# Shaping a nanobody against nitrogen regulation protein NR(I)

The target comes from NR(I), a bacterial regulator of nitrogen metabolism. Its site combines a strand with neighbouring helices and loops, and the binder is a 117-residue nanobody.

Target: MMKPLKILIVEDEAAIRRAMQRMLSRMGHEILLAANGEEAAQLLRSHTPDVILMDLRMPGMPGETLYHLIAGQYPKLKSRVIVMTGDPEAEEHYEWLELNQLPVLMKPFEFSQLEALLRALFAGQEEQEQQDNHQG

Starting nanobody: EVQLVESGGGLVQPGGSLRLSCVGSGRISGWVELGWYRQAPGQEPEFLARIVLNGVTDYADSVKGRFTISRDLAKSTVYLQMDYLKPEDTAVYYCNARDPGRGLDAWGQGTQVTVSS

Predicted complex (target, then binder):
């Protein structure tokens, strides 16, 4: 249904990172993995993902810091970030999330919630490649 | 929690126009899907229009070309411009906001639109 995307996942828990990779790859997406903000920054120097899924709470570089790096150095990706958090209402994150108007994926989440966010970000872009495969 | 309040309904003659507004209260990170629905007495609710996070719009065939959805994210407001109104457009009009990442699905209380001579 949805066109294949190149997705950068920034998540420090390997089990979560692997589970997300499996699910999204099953839908045909190409997955780049980063265990922290430093790895993500390095990957962005040589790769151009369509969307970034990033955790706010990570050891080392916080997600807010990574976002500001992305917005400053890769302005086309500024609006292509989905934030993953267990508590989007926590005072330390709440105002930052509202100021930047970023979509949030609240952990724990169902795959259908992630799919809905991706569809909303890329609405209107998936149908043109399916015309050659129509059954008539 | 998100609360939505519609306004702008009223009595209008056939062929007239109205603009509905829906203001969200509280804070919503990344308004993902905003929509308008209506329900006439004794009928099932009818989807009219939606606008998604990236700005793409979608309309029911019954209103395409007559109704226009728009939004002003700085004001937490979504609008429905309704032109060339007909008696069959008489209904209670509801706005809806969805945030699937948080599992939220908010509805307003509705505003009455009556199209009559």
């Amino acid at each position: 249904m949805m066109k294949p995307l190149k997705i950068l996942i920034v998540e420090d828990e390997a089990a979560i990172r692997r589970a997300m990779q499996r699910m999204l790859s099953r839908m045909g997406h190409e997955i780049l993995l980063a265990a922290n903000g430093e790895e993500a920054a390095q990957l962005l120097r040589s790769h151009t993902p369509d969307v970034i899924l990033m955790d706010l709470r990570m050891p080392g570089m916080p997600g807010e810091t990574l976002y500001h790096l992305i917005a400053g150095q890769y302005p086309k990706l500024k609006s292509r970030v989905i934030v993953m958090t267990g508590d989007p209402e926590a005072e330390e994150h709440y105002e930052w999330l509202e100021l930047n108007q970023l979509p949030v994926l609240m952990k724990p989440f169902e795959f259908s919630q992630l799919e809905a966010l991706l569809r909303a970000l890329f609405a209107g872009q998936e149908e043109q490649e399916q015309q050659d495969n129509h059954q008539g | 929690e998100v609360q939505l309040v519609e306004s702008g309904g009223g009595l209008v003659q056939p062929g007239g126009s109205l603009r509905l507004s829906c203001v969200g209260s509280g804070r919503i990170s990344g308004w993902v899907e905003l929509g308008w629905y209506r329900q006439a007495p004794g009928q099932e609710p009818e989807f009219l229009a939606r606008i998604v996070l990236n700005g793409v719009t979608d309309y029911a065939d019954s209103v395409k070309g007559r109704f226009t959805i728009s939004r002003d994210l700085a004001k937490s407001t979504v609008y429905l411009q309704m032109d060339y109104l007909k008696p069959e457009d008489t209904a209670v009009y509801y706005c809806n906001a969805r945030d699937p990442g948080r599992g939220l699905d908010a509805w307003g209380q509705g505003t009455q639109v009556t199209v009559s001579s």

Numbering runs sequentially along each chain, without an antibody scheme. Every swap is in the nanobody, and each mutant is built on and compared with the best design so far. All structures, and all gains or losses in binding, are computed rather than measured.

## Mutant 1

How would Ser29 to Pro in CDR1, with Pro100 to Ser and Gly101 to Glu in CDR3, change the interaction? It is predicted to weaken greatly.

No reliable pose emerges. Originally, Ser29 hydrogen-bonds to target Glu98, Pro100's backbone to target Gln113, and Gly101's backbone to target Met106 and Gln113. Proline lacks a backbone NH, and glutamate may crowd a space suited to glycine.

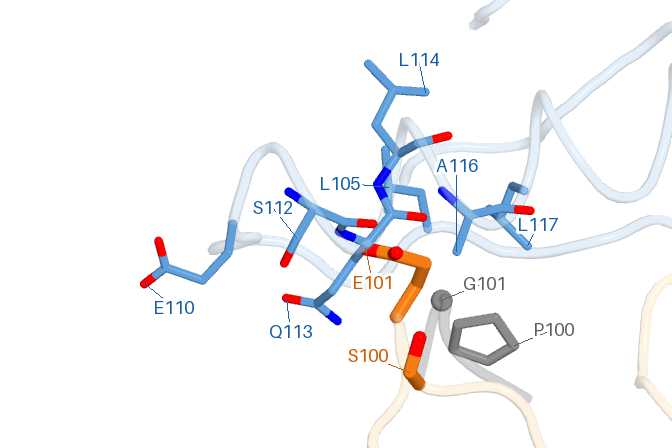
Gly101 to Glu and Pro100 to Ser, laid onto the earlier pose near target Gln113 and Leu117, with old side chains gray, new ones orange and target residues blue. Here and below, any dashes link polar atoms that lie close in one sampled model; the text follows the consensus of the predictions, so the two can differ.

## Mutant 2

Might Val52 to Ile in CDR2, with Pro100 to Val and Gly101 to Ser, be expected to bind more poorly? Yes, much poorer binding is predicted.

Again the pose is uncertain. Val52 only grazes the target, so suspicion falls on CDR3. Even a small side chain at 101 may disturb its backbone pairing with target Met106.

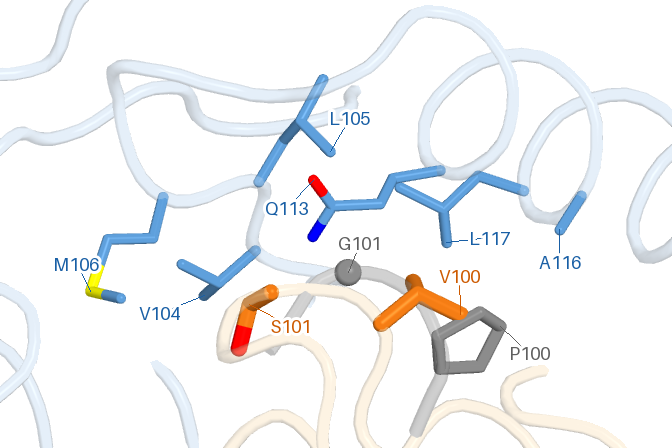
Pro100 to Val and Gly101 to Ser near target Met106, Gln113 and Leu117.

## Mutant 3

After Leu53 to Pro, Pro100 to Leu and Arg102 to Lys, does binding go down? Yes, in the model it does.

In CDR2, Pro53 gives up leucine's hydrophobic contacts with target Pro103 and Leu121. Leu100 loses the hydrogen bond to target Gln113, and Lys102 loses the salt bridge to target Glu89. The nanobody shifts, and new contacts from its Trp31 apparently cannot compensate.

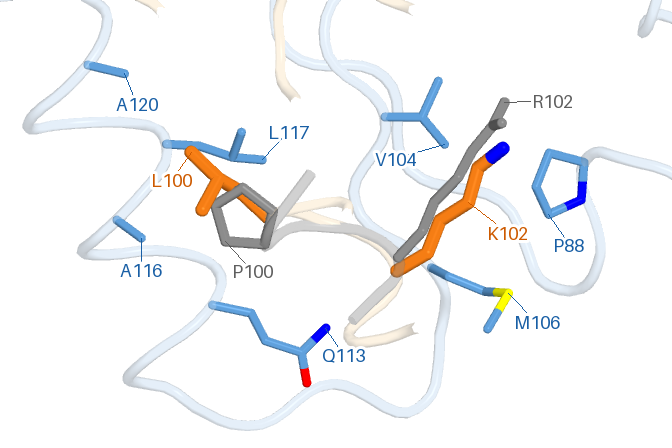
Arg102 to Lys and Pro100 to Leu near target Pro88, Met106 and Gln113.

## Mutant 4

What would Ser29 to Leu, Asn54 to Gln and Pro100 to Val do to the interaction? They are predicted to weaken it.

Leu29 touches target Glu98 but no longer hydrogen-bonds to it. In a shifted pose, the longer Gln54 in CDR2 trades backbone partners, leaving target Leu121 and Ala123 for Ser79. Val100 preserves proline's contacts, so the other two swaps seem likelier causes.

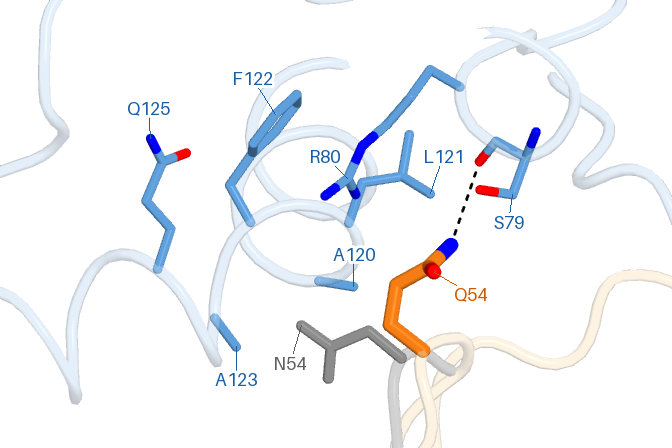
Asn54 to Gln near target Ser79, Leu121 and Ala123.

## Mutant 5

Should we expect poorer binding from Ile28 to Asn, Ser29 to Asn and Asn54 to Ile? Yes, the prediction is poorer.

Both CDR1 positions lose their hydrogen bonds to target Glu98. Ile54, whose side chain cannot hydrogen-bond, leaves target Leu121 and Ala123 to rest on Gln125. The binder's Arg102 also loses its salt bridge, so several polar links disappear together.

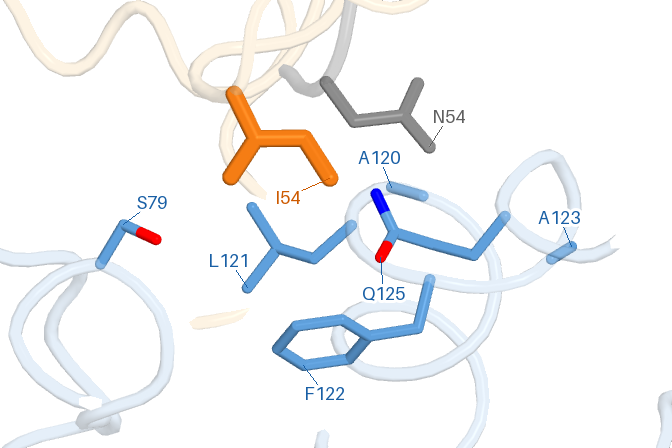
Asn54 to Ile near target Leu121, Ala123 and Gln125.

## Mutant 6

With Asn54 to Tyr and Val56 to Ala, does binding drop? No, it is predicted to rise.

Tyr54 exchanges asparagine's hydrogen bonds for packing against target Arg80, Leu121 and Phe122. A broad ring suits these hydrophobic side chains and arginine's long stem, which probably outweighs Ala56's reduced contact with target Ala123. Both swaps are carried forward.

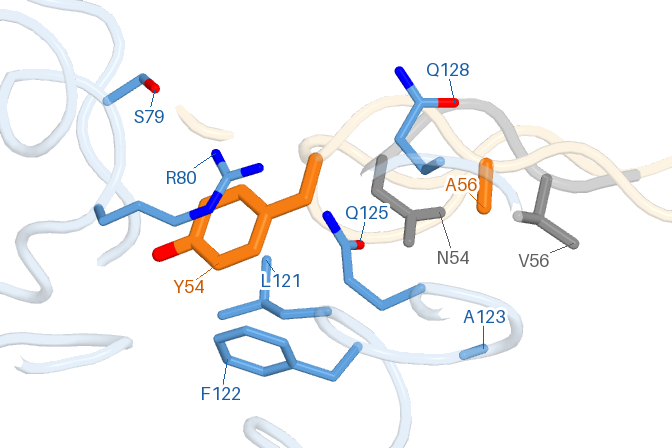
Asn54 to Tyr and Val56 to Ala near target Arg80, Leu121, Phe122 and Ala123.

## Mutant 7

How would Val52 to Tyr and Pro100 to Phe affect the interaction? The model says they would weaken it.

Tyr52 settles against target Ala120 and Ala123, and Phe100 adds contact with target Ala120. However, the backbone hydrogen bond from position 100 to target Gln113 disappears. The bulky ring may hold the loop out of position.

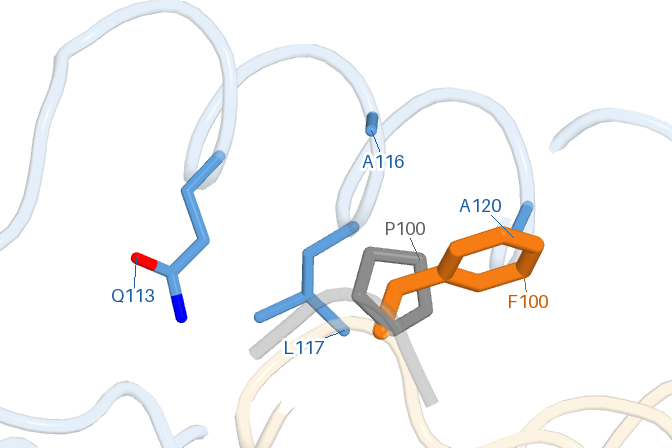
Pro100 to Phe near target Gln113, Ala116, Leu117 and Ala120.

## Mutant 8

Might Val32 to Thr in CDR1, with Val52 to Arg and Pro100 to Ile, bind more poorly? No, this mutant is expected to bind better.

Ile100 lies against target Ala116 and Leu117 while preserving the bond to Gln113. Arg52 reaches target Ala120 and Ala123, which valine only brushed, and Thr32 stays against target Leu117 and Leu121. Added packing with the hydrogen bond intact may explain the gain. All three swaps are kept.

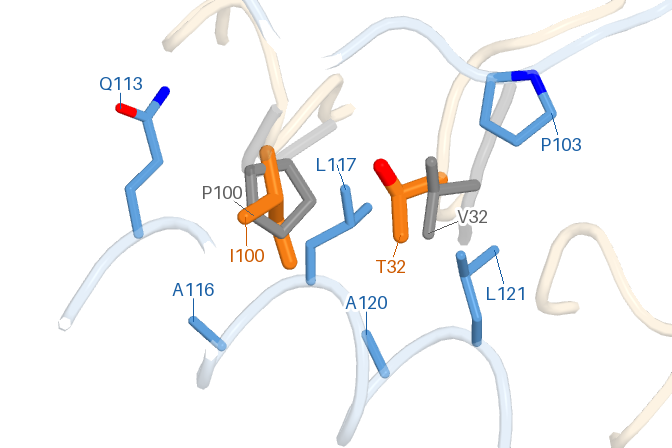
Pro100 to Ile and Val32 to Thr near target Gln113, Leu117 and Leu121.

## Mutant 9

After Asp99 to Phe and Ile100 to Val, both in CDR3, does binding fall? Yes, the predicted fall is steep.

The model finds no convincing pose. Asp99 hardly touches target Val104, but it may help shape the loop. Valine at 100 kept its contacts in mutant 4, which casts more suspicion on Phe99.

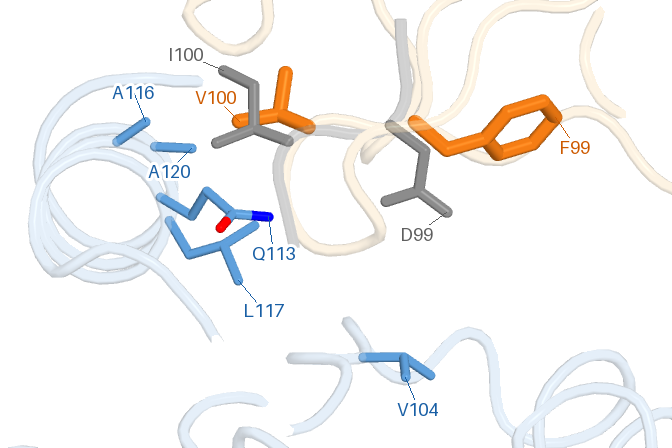
Ile100 to Val and Asp99 to Phe near target Val104, Gln113 and Leu117.

## Mutant 10

How would Ser29 to Tyr, Leu34 to Gln and Gly103 to Arg change the interaction? They are predicted to strengthen it.

Tyr29 trades serine's hydrogen bond to target Glu98 for a broad contact with the target helix at Tyr94, Leu97 and Glu98. In CDR3, Arg103 reaches out to hydrogen-bond with target Gln113, and the binder's Gly30 gains a backbone bond to target Gln101. Position 34 in CDR1 makes no lasting contact before or after. All three swaps are carried forward, though their shares of the gain are unknown.

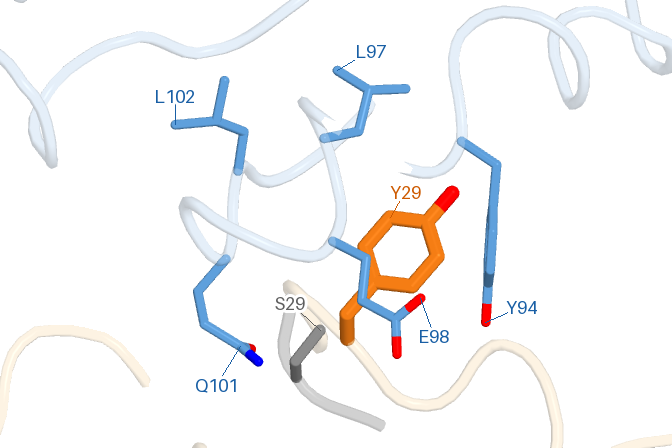
Ser29 to Tyr near target Tyr94, Leu97 and Glu98.

## Mutant 11

Would you expect poorer binding from Arg27 to Lys, Tyr54 to Phe and Arg103 to Gly? Yes, the computed binding is poorer.

In CDR1, Lys27 stays positively charged yet loses arginine's salt bridge to target Glu91. Gly103 gives up the hydrogen bond to target Gln113. Phe54 keeps all of tyrosine's partners, so the missing arginines are the likelier explanation.

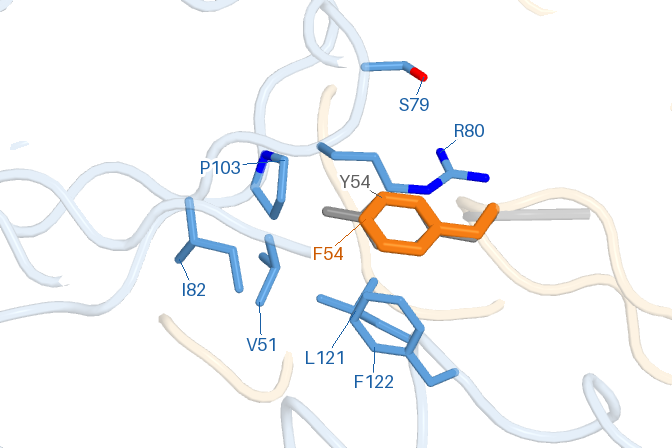
Tyr54 to Phe near target Arg80, Leu121 and Phe122.

## Mutant 12

With Tyr29 to Ser, Arg52 to Val and Gly101 to Ala, does binding go down? Yes, sharply, according to the prediction.

No dependable pose remains. The first two swaps remove side chains that covered target Tyr94 and Ala123, but both restore residues from earlier designs that docked. That points toward Ala101, whose methyl group may obstruct the approach to target Met106.

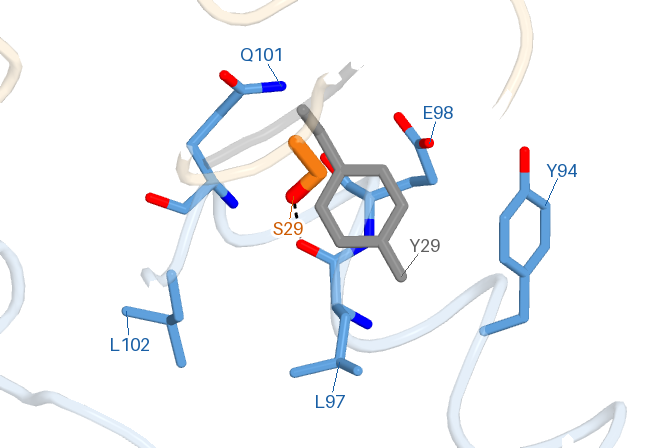
Tyr29 to Ser near target Tyr94, Leu97 and Glu98.

## Mutant 13

What would Gly26 to Pro in CDR1 and Ile100 to Met do to the interaction? They are predicted to weaken it greatly.

Met100 still touches target Ala116 and Leu117 but, like leucine and phenylalanine earlier, loses the bond to Gln113. Pro26 merely grazes target Tyr94 and may strain its own loop. The contacts alone do not account for so large a drop.

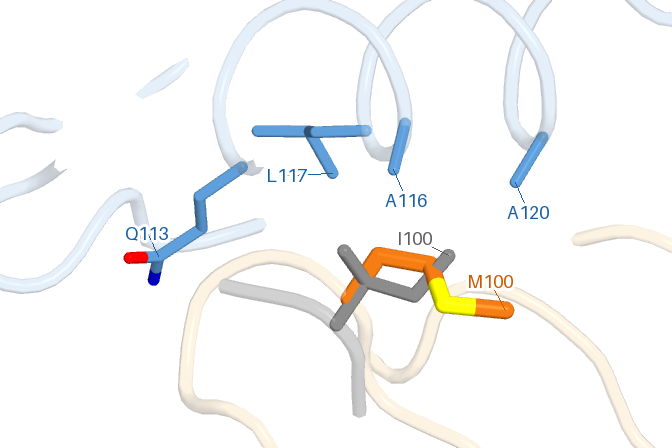
Ile100 to Met near target Gln113, Ala116 and Leu117.

## Mutant 14

Might Asp99 to Asn, Ile100 to Leu and Arg102 to Met bind more poorly? Yes, far poorer binding is expected.

The nanobody cannot be placed with confidence. Ile100 was bonded to target Gln113, and Arg102 lay against target Val104 and Met106. Removing two charges and moving a side-chain branch may reshape CDR3.

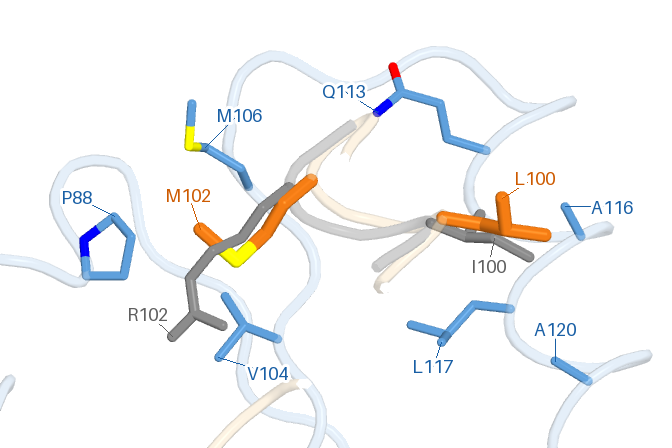
Arg102 to Met and Ile100 to Leu near target Val104, Met106 and Gln113.

## Mutant 15

After Arg27 to Lys, Tyr29 to Met and Arg102 to Trp, does binding decline? Yes, the modelled decline is large.

Here too the pose is unresolved. Lysine at 27 previously missed target Glu91, methionine lacks the flat face that met target Tyr94, and tryptophan may be too bulky beside target Met106. Any of these could contribute.

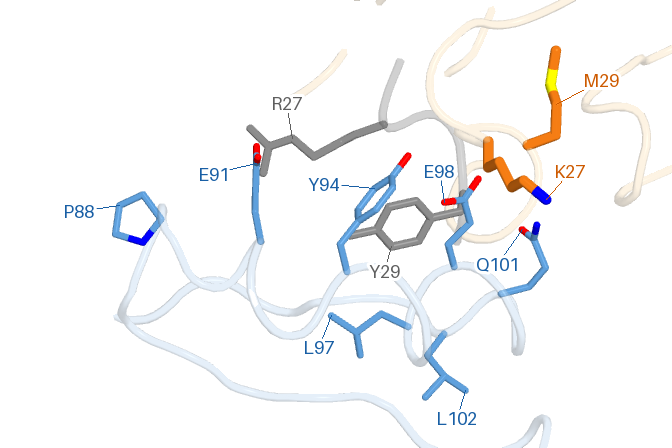
Arg27 to Lys and Tyr29 to Met, laid onto the earlier pose near target Glu91, Tyr94 and Glu98.

## Mutant 16

How would Gly26 to Phe, Arg52 to Lys and Arg103 to Leu change the interaction? They are predicted to weaken it severely.

Leu103 still touches target Gln113, but its side chain cannot hydrogen-bond, and Lys52 moves from target Ala123 to Ala120. Phe26 finds no steady partner, while the binder's Gly30 loses its bond to target Gln101, perhaps because CDR1 needs glycine's flexibility at 26.

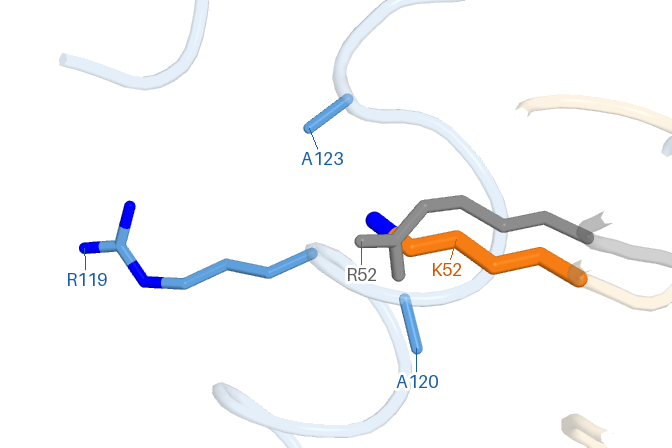
Arg52 to Lys near target Arg119, Ala120 and Ala123.

## What this target wants

The best design overall is mutant 10, which includes the swaps from mutants 6 and 8. It has a confidently modelled interface and is predicted to bind far better than the start.

Final nanobody: EVQLVESGGGLVQPGGSLRLSCVGSGRIYGWTEQGWYRQAPGQEPEFLARIRLYGATDYADSVKGRFTISRDLAKSTVYLQMDYLKPEDTAVYYCNARDIGRRLDAWGQGTQVTVSS

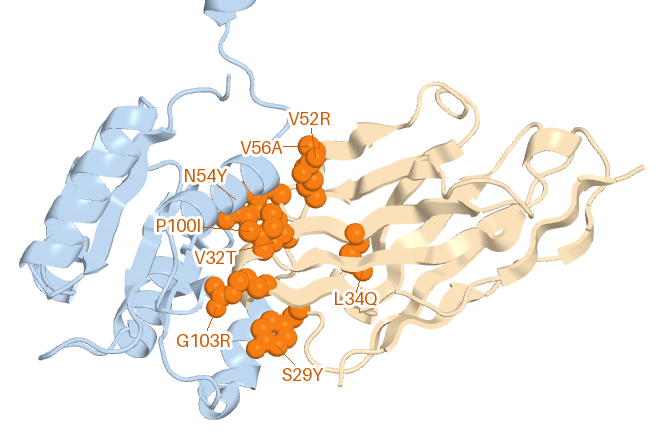
The whole final complex, with the target pale blue, the binder pale orange and side chains that differ from the start as orange spheres.

Because the swaps came in groups, each preference is an inference. In CDR3, the predictions favor Gly101 pairing with the backbone of target Met106, and a compact hydrophobic residue at 100, especially isoleucine, that covers target Leu117 while keeping the bond to Gln113. They also favor Arg102 along the target strand and Arg103 hydrogen-bonding to target Gln113.

Elsewhere, they favor aromatic rings at 29, against target Tyr94 and Leu97, and at 54, against target Arg80, Leu121 and Phe122. Thr32, Arg52 and Leu53 add packing around target Leu121 and Ala123, and Arg27 supplies a salt bridge to target Glu91.

The predictions argue against any side chain at 26 or 101, replacing Asp99, and leucine, methionine or phenylalanine at 100. They also discourage treating lysine as a stand-in for arginine at 27, 52 or 102.